The starting design is a nanobody modelled against a carboxypeptidase regulatory-like domain-containing protein from Blastopirellula, with all three CDRs on one patch of strands and loops.

Target: MIYYRFCCIAVLFLTLGCDPAASPNSATVSGVVTLNGASLNSGRIYFNVDNGSAVRSAEIQVDGSYQVVDVPAGVAGVAIMVPPAPSMPSNDPTAPAVAISNVTPVSIPKKYEKVETSKLTYEIVPGEQTRDIHLQ

Starting nanobody, numbered sequentially rather than by an antibody scheme: QVQLQESGGGLVQPGGSLRLSCAASGLIFFIFEMSWYRQAPGKERELVATTGPFGGGTQYADSVKGRFTISRDNAKNTVSLQMNSLKPEDTAVYYCNLEGYLDGREKNYWGQGTQVTVSS

This is the structural model for those sequences.
């Protein structure tokens, strides 16, 4: 067993935090999701991994960015869900519902909501990587 | 190199059964939509059954519903078509098709076909 990792620790006191917990078969995947060139501003991105036995996911930020941690390396299918804006009924029954949030979600084609139809399939390698997702 | 190999065709009596199999090396079948097509003499090729990628559902042509069952075994990289209650109208060359996407590239593969003949 080579534990020069113990040696890097030893240099300094020598932590063993050179890390069997950071699996060589795992990835952190980051990027931006766009629709027709414009960033999304809400929703959730899903990575279907381990030949379908696991799912990893993250929120899509207001700038369209995402980061999914602990993604097994291998082939992943991707789906994206953007729920409609939350709202509540108005006090006037003839008025439309009142939005609860200032953010208007960007609507995406329904085909992206399921890995079976999204056509978003990527080879994920171990470590950190950037994967921008361009919807149309 | 990707090669699709169909097997399991042959001659069978009406009412009989056959099981077709399609196997490949060099692919991860889970990411593919997998289909069986057939082409009878003098007819256009037609879709028989499909199973979706990523554990997706199945669809069947009306003419085979209740008689044919598509299944996949992702660990063995095979797709099968169980054909029961065979009729002379099922006589055709049967083709395996795999369609999928990886890293923005479309992947589309066809087998060479296997003959099924249903005759008394």
């Amino acid at each position: 067993m080579i534990y020069y990792r113990f040696c890097c620790i030893a240099v300094l006191f020598l932590t063993l935090g050179c890390d069997p917990a950071a699996s060589p078969n795992s990835a952190t995947v980051s990027g931006v999701v766009t629709l027709n060139g414009a960033s999304l501003n809400s929703g959730r991105i899903y990575f279907n991994v381990d030949n379908g036995s696991a799912v990893r996911s993250a929120e899509i930020q207001v700038d369209g960015s995402y980061q999914v941690v602990d993604v097994p390396a291998g082939v992943a299918g991707v789906a994206i869900m953007v729920p409609p804006a939350p709202s509540m009924p108005s006090n006037d029954p003839t008025a439309p519902a009142v939005a609860i949030s200032n953010v208007t979600p960007v609507s995406i084609p329904k085909k992206y909501e399921k890995v079976e139809t999204s056509k978003l399939t990527y080879e994920i390698v171990p470590g950190e990587q950037t994967r921008d997702i361009h919807l149309q | 190199q990707v090669q699709l190999q169909e097997s399991g065709g042959g001659l069978v009596q009406p009412g009989g059964s056959l099981r077709l199999s399609c196997a490949a090396s060099g692919l991860i079948f889970f990411i593919f939509e997998m289909s069986w097509y057939r082409q009878a003499p003098g007819k256009e090729r037609e879709l028989v059954a499909t199973t979706g990628p990523f554990g997706g559902g199945t669809q069947y042509a009306d003419s085979v519903k209740g008689r044919f069952t598509i299944s996949r075994d992702n660990a063995k990289n095979t797709v099968s078509l169980q054909m029961n209650s065979l009729k002379p109208e099922d006589t055709a060359v049967y083709y395996c098709n795999l369609e999928g996407y990886l890293d923005g590239r479309e992947k589309n593969y066809w087998g060479q076909g296997t003959q099924v003949t249903v005759s008394s």

In CDR1, Ile28 and Ile31 rest on the target's Val75, Ile31 also touches Thr121, and Phe30 lies against Asn51 and Gly52. In CDR2, Pro53 meets the target's Glu116, while Phe54 covers Ala76, Gly77 and Val115. CDR3 follows a target strand: Tyr101 engages Lys119 and Thr121, Leu102 sits on Thr121 and Tyr122, and Asp103 pairs backbones with Thr121, hydrogen-bonds to the Glu123 backbone and forms a salt bridge with Arg131. Every structure here is predicted, and every effect comes from comparing computed interfaces, not from measurement.

If the binder takes on P53A and G55N, its engagement with the target is predicted to weaken. In CDR2, Ala53 only grazes the target's Glu116, where the proline sat snugly, and Asn55, like the glycine, finds no lasting partner. Lost packing or altered loop geometry could be responsible.

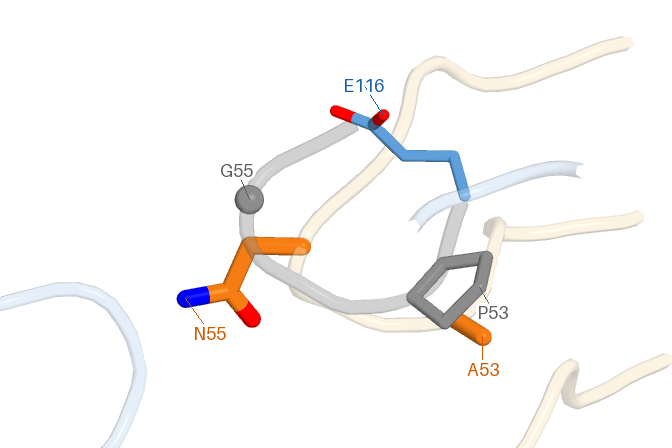
P53A and G55N near the target's Glu116, with old side chains gray, new ones orange and target residues blue. Dashes in these pictures mark polar contacts in a single prediction; the text counts only contacts that most of the models share.

For P53Y with L102F, the model gives greatly impaired binding. It cannot place this design reliably, so the new contacts are unknown. Both replacements add aromatic bulk, which may crowd the target at Glu116 or at Thr121 and Tyr122.

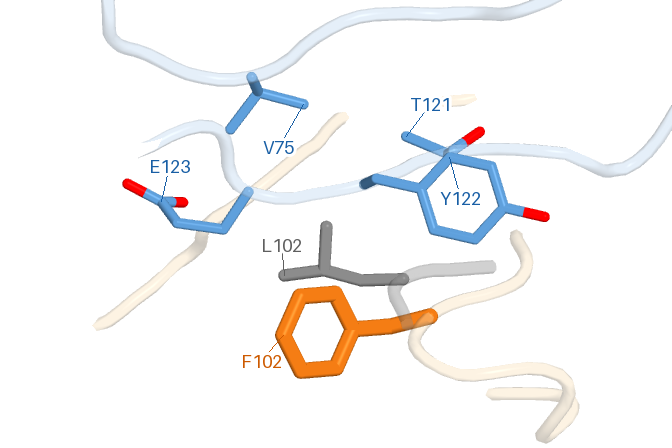
L102F laid onto the earlier pose, beside the target's Val75, Thr121, Tyr122 and Glu123.

Following P53I and F54G, the complex shows much poorer predicted binding. No dependable pose emerges. Glycine removes the ring covering the target's Gly77 and Val115, and without proline the loop is probably floppier too.

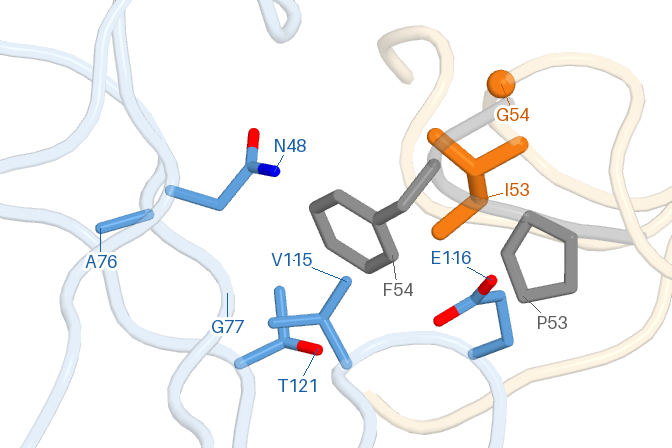
P53I and F54G laid onto the earlier pose, with target residues including Gly77, Val115 and Glu116.

The combination F30I, P53E and L102I, compared with the best design so far, is predicted to reduce affinity sharply. Its placement is uncertain. Glu53 could bring negative charge up to the target's Glu116, but contacts in all three CDRs change together, so the cause stays open.

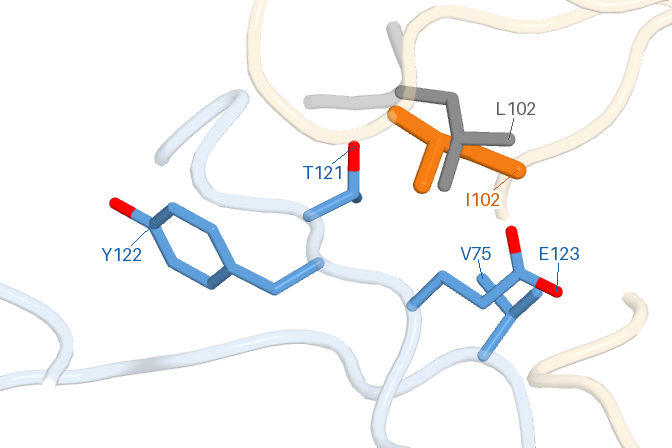
L102I beside the target's Val75, Thr121, Tyr122 and Glu123.

For modelled binding, L102G with D103E is very harmful. The binder has no convincing position on the target. Glu103 keeps the acidic group, whereas Gly102 leaves no side chain to cover the target's Thr121 and Tyr122, making it the likelier culprit.

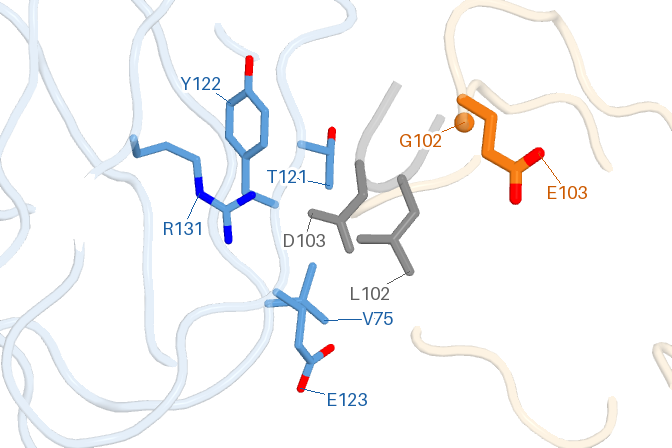
L102G and D103E laid onto the earlier pose, near the target's Thr121, Tyr122 and Arg131.

With E33D and L102S, engagement is expected to be severely impaired. Again the pose is unresolved. The binder's Glu33 had no consistent target contact, so suspicion falls on exchanging the hydrophobic leucine for a small polar serine, although an indirect effect through CDR1 is possible.

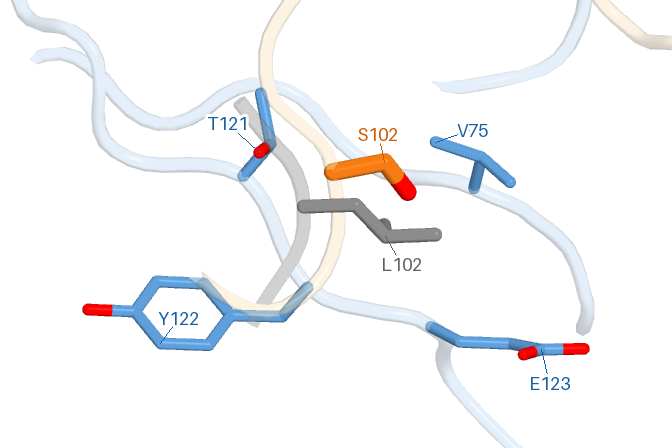
L102S beside the target's Val75, Thr121, Tyr122 and Glu123.

The prediction for F30L with D103E is improved binding. Glu103 keeps the aspartate's hydrogen bonds and salt bridge, and its longer side chain now also leans on the target's Tyr122. Leu30 holds Asn51 but leaves Gly52, and the binder's Ile31 slips off Val75. The glutamate's added packing plausibly outweighs these losses, and both replacements carry forward.

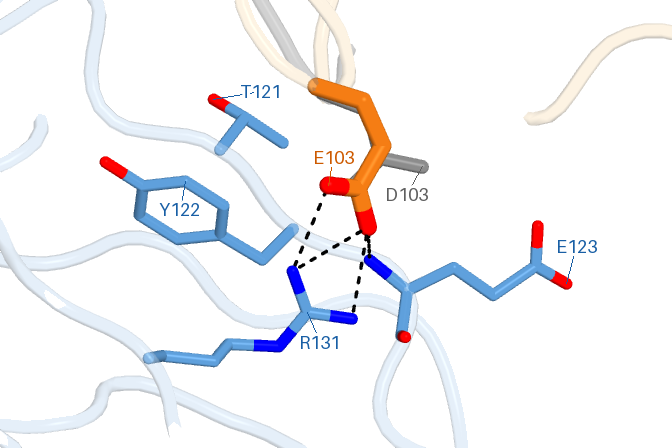
D103E with the target's Thr121, Tyr122, Glu123 and Arg131.

After L30S, F54L and E103D, computed binding falls steeply. There is no trustworthy pose to inspect. Each replacement shrinks a contacting side chain, so support may be withdrawn at once from the target's Asn51, Val115 and Tyr122.

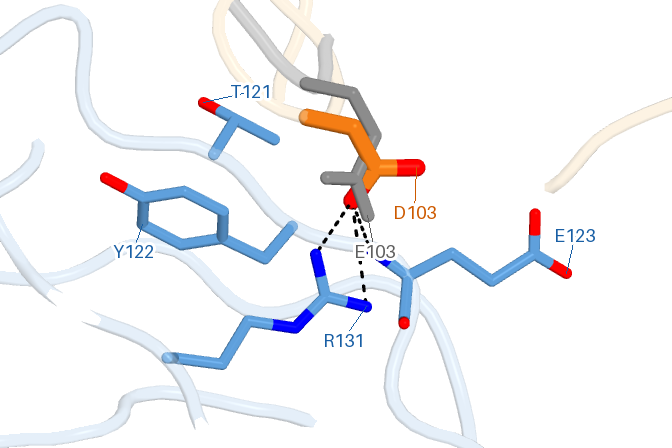
E103D with the target's Thr121, Tyr122, Glu123 and Arg131.

I28T with G55R, set against the best design so far, is predicted to enhance affinity. Thr28 rests on the target's Val75 as isoleucine did, and Arg55 merely brushes Gly52 and Glu116, without a salt bridge. Elsewhere, Leu30 reaches Gly52, Ile31 regains Val75 and Phe54 picks up Asn48. The benefit may come from this resettling of the loops, and both replacements are kept.

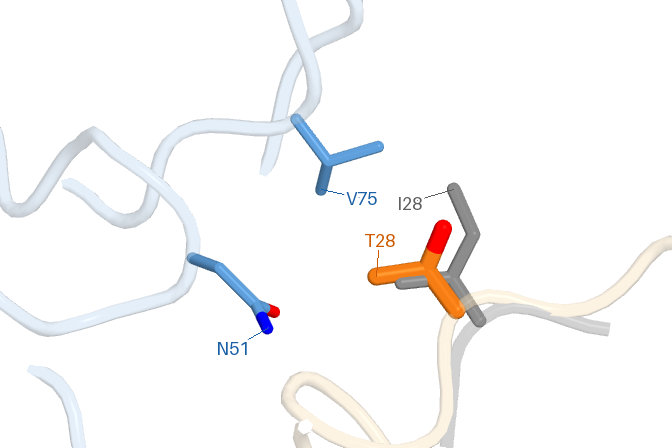
I28T near the target's Asn51 and Val75.

For predicted binding, L30Y, M34A and K107Y together are beneficial. Where leucine only packed, Tyr30 lies against the target's Asp50 and Asn51 and hydrogen-bonds to the backbones of Asp50 and Val75. A ring tipped with a hydroxyl suits such a surface, where backbone polar groups are available. The binder's framework Asn74 gains a hydrogen bond to Asn51, while Phe54 loses a contact with Thr121. Positions 34 and 107 make no sustained target contact before or after, so tyrosine 30 is the probable, though untested, contributor. All three replacements carry forward.

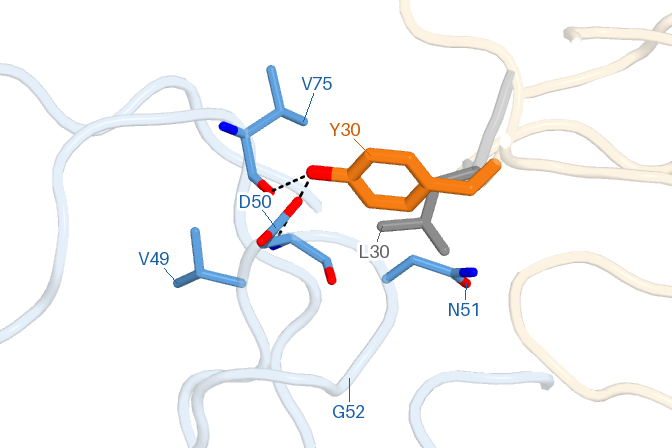
L30Y among the target's Val49, Asp50, Asn51, Gly52 and Val75.

Should the binder take on Y30I and E103M, its modelled engagement is impaired. Ile30 retains only packing on the target's Asn51, and the hydrogen bond from the binder's Asn74 disappears. Met103 keeps the backbone pairing and lies along Tyr122, Glu123 and Arg131, but loses the salt bridge and the Glu123 hydrogen bond. Packing alone seems a poor substitute for these polar links.

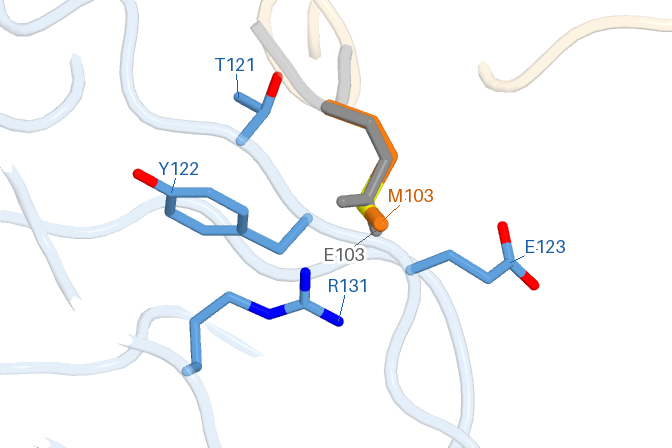
E103M with the target's Thr121, Tyr122, Glu123 and Arg131.

Model output for T28I with E103D points to weaker binding. Ile28 still touches the target's Val75, which Leu102 now reaches too. Asp103 keeps the salt bridge but leaves Tyr122 and sits close to the like-charged Glu123. That suggests glutamate's extra length places the charge more comfortably.

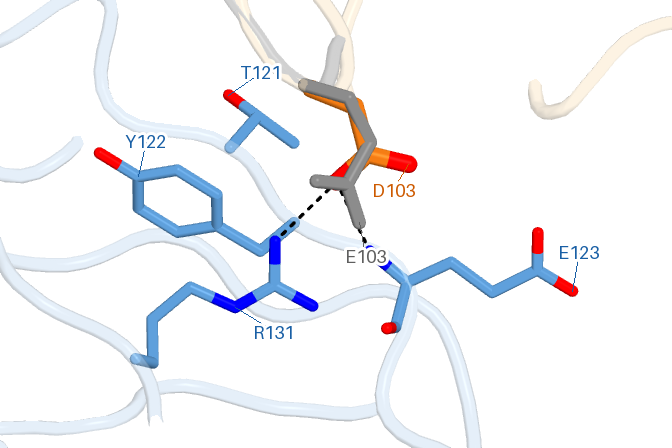
E103D beside the target's Thr121, Tyr122, Glu123 and Arg131.

Following Y30R, P53A and E103D, predicted binding is far weaker. Arg30 hydrogen-bonds to the target's Asn51 and the Val75 backbone but abandons Asp50, and the binder's Asn74 loses its hydrogen bond. Ala53 hardly reaches Glu116. Asp103 keeps Tyr122 this time, yet again crowds the charge of Glu123. These costs probably add up, despite Phe54 regaining Thr121.

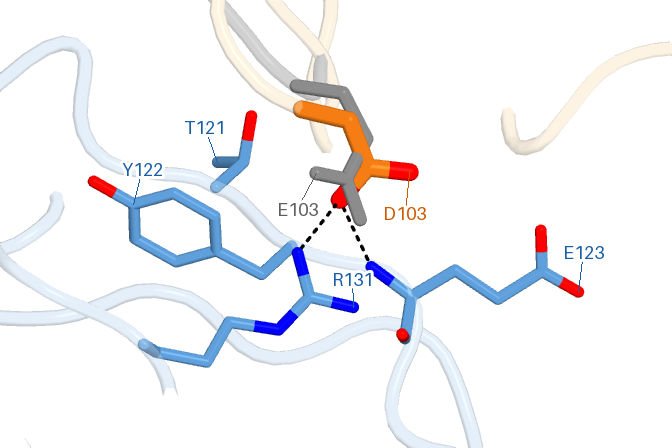
E103D against the target's Thr121, Tyr122, Glu123 and Arg131.

Y30R with R55I, relative to the best design so far, is predicted to reduce affinity greatly. Arg30 leaves the target's Asp50 and Asn51 to lie on Val75 and form a salt bridge with Glu123. Ile55 settles onto Asn51 and Gly52, pairing backbones with Asn51, and Phe54 gains Ala76. However, Thr28 loses Val75, Ile31 loses Thr121 and Pro53 loses Glu116. The binder appears to shift, buying new contacts at the expense of established ones.

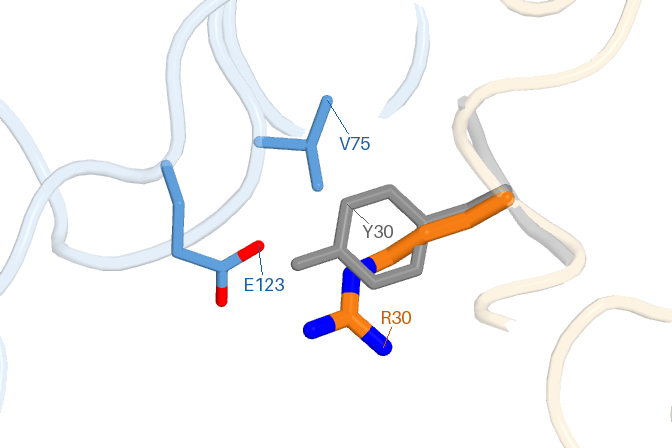
Y30R near the target's Val75 and Glu123, with the old binder laid onto the new pose.

For computed binding, F54K with L102S is strongly detrimental. The model finds no secure placement. Lysine puts a flexible, charged chain where a ring covered the target's Asn48, Gly77, Val115 and Glu116, and serine presumably leaves Thr121 and Tyr122 poorly covered.

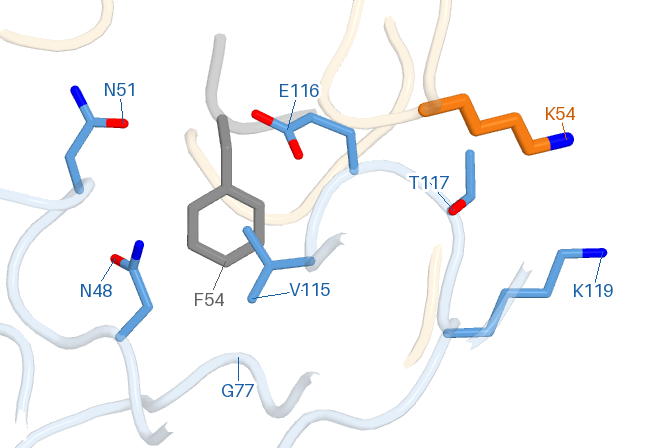
F54K laid onto the earlier pose, with target residues including Asn48, Gly77, Val115 and Glu116.

The best design overall carries I28T, F30Y, M34A, G55R, D103E and K107Y. It is predicted to bind far better than the start, with a confidently modelled interface.

Final nanobody: QVQLQESGGGLVQPGGSLRLSCAASGLTFYIFEASWYRQAPGKERELVATTGPFRGGTQYADSVKGRFTISRDNAKNTVSLQMNSLKPEDTAVYYCNLEGYLEGREYNYWGQGTQVTVSS

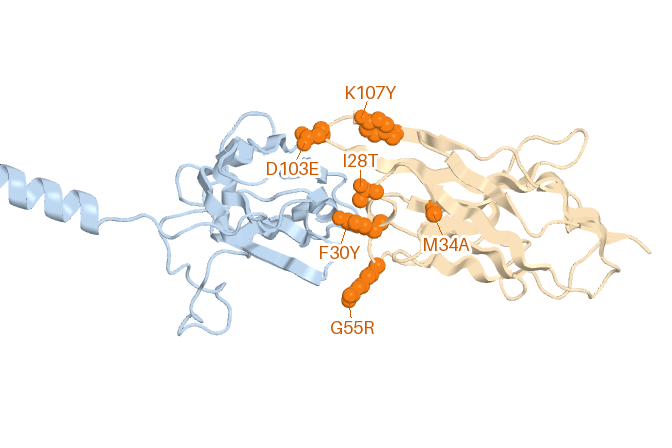
The final complex, with the target pale blue, the binder pale orange and side chains that differ from the start as orange spheres.

The predictions favor a CDR3 that hydrogen-bonds along the target strand at Thr121, with Tyr101 against Lys119, leucine at 102 on Thr121 and Tyr122, and glutamate at 103 reaching Arg131. In CDR1 they favor tyrosine at 30, packing on the target's Asp50 and Asn51 while bonding to backbone, with Thr28 and Ile31 on Val75 and framework Asn74 on Asn51. In CDR2 they favor Pro53 against Glu116 and the Phe54 ring over Gly77 and Val115.

They argue against replacing Pro53, Phe54 or Leu102, against arginine or isoleucine in place of Tyr30, and against shortening or neutralizing Glu103. Since every replacement came with others, these preferences are inferences from recurring patterns, and none is an isolated effect.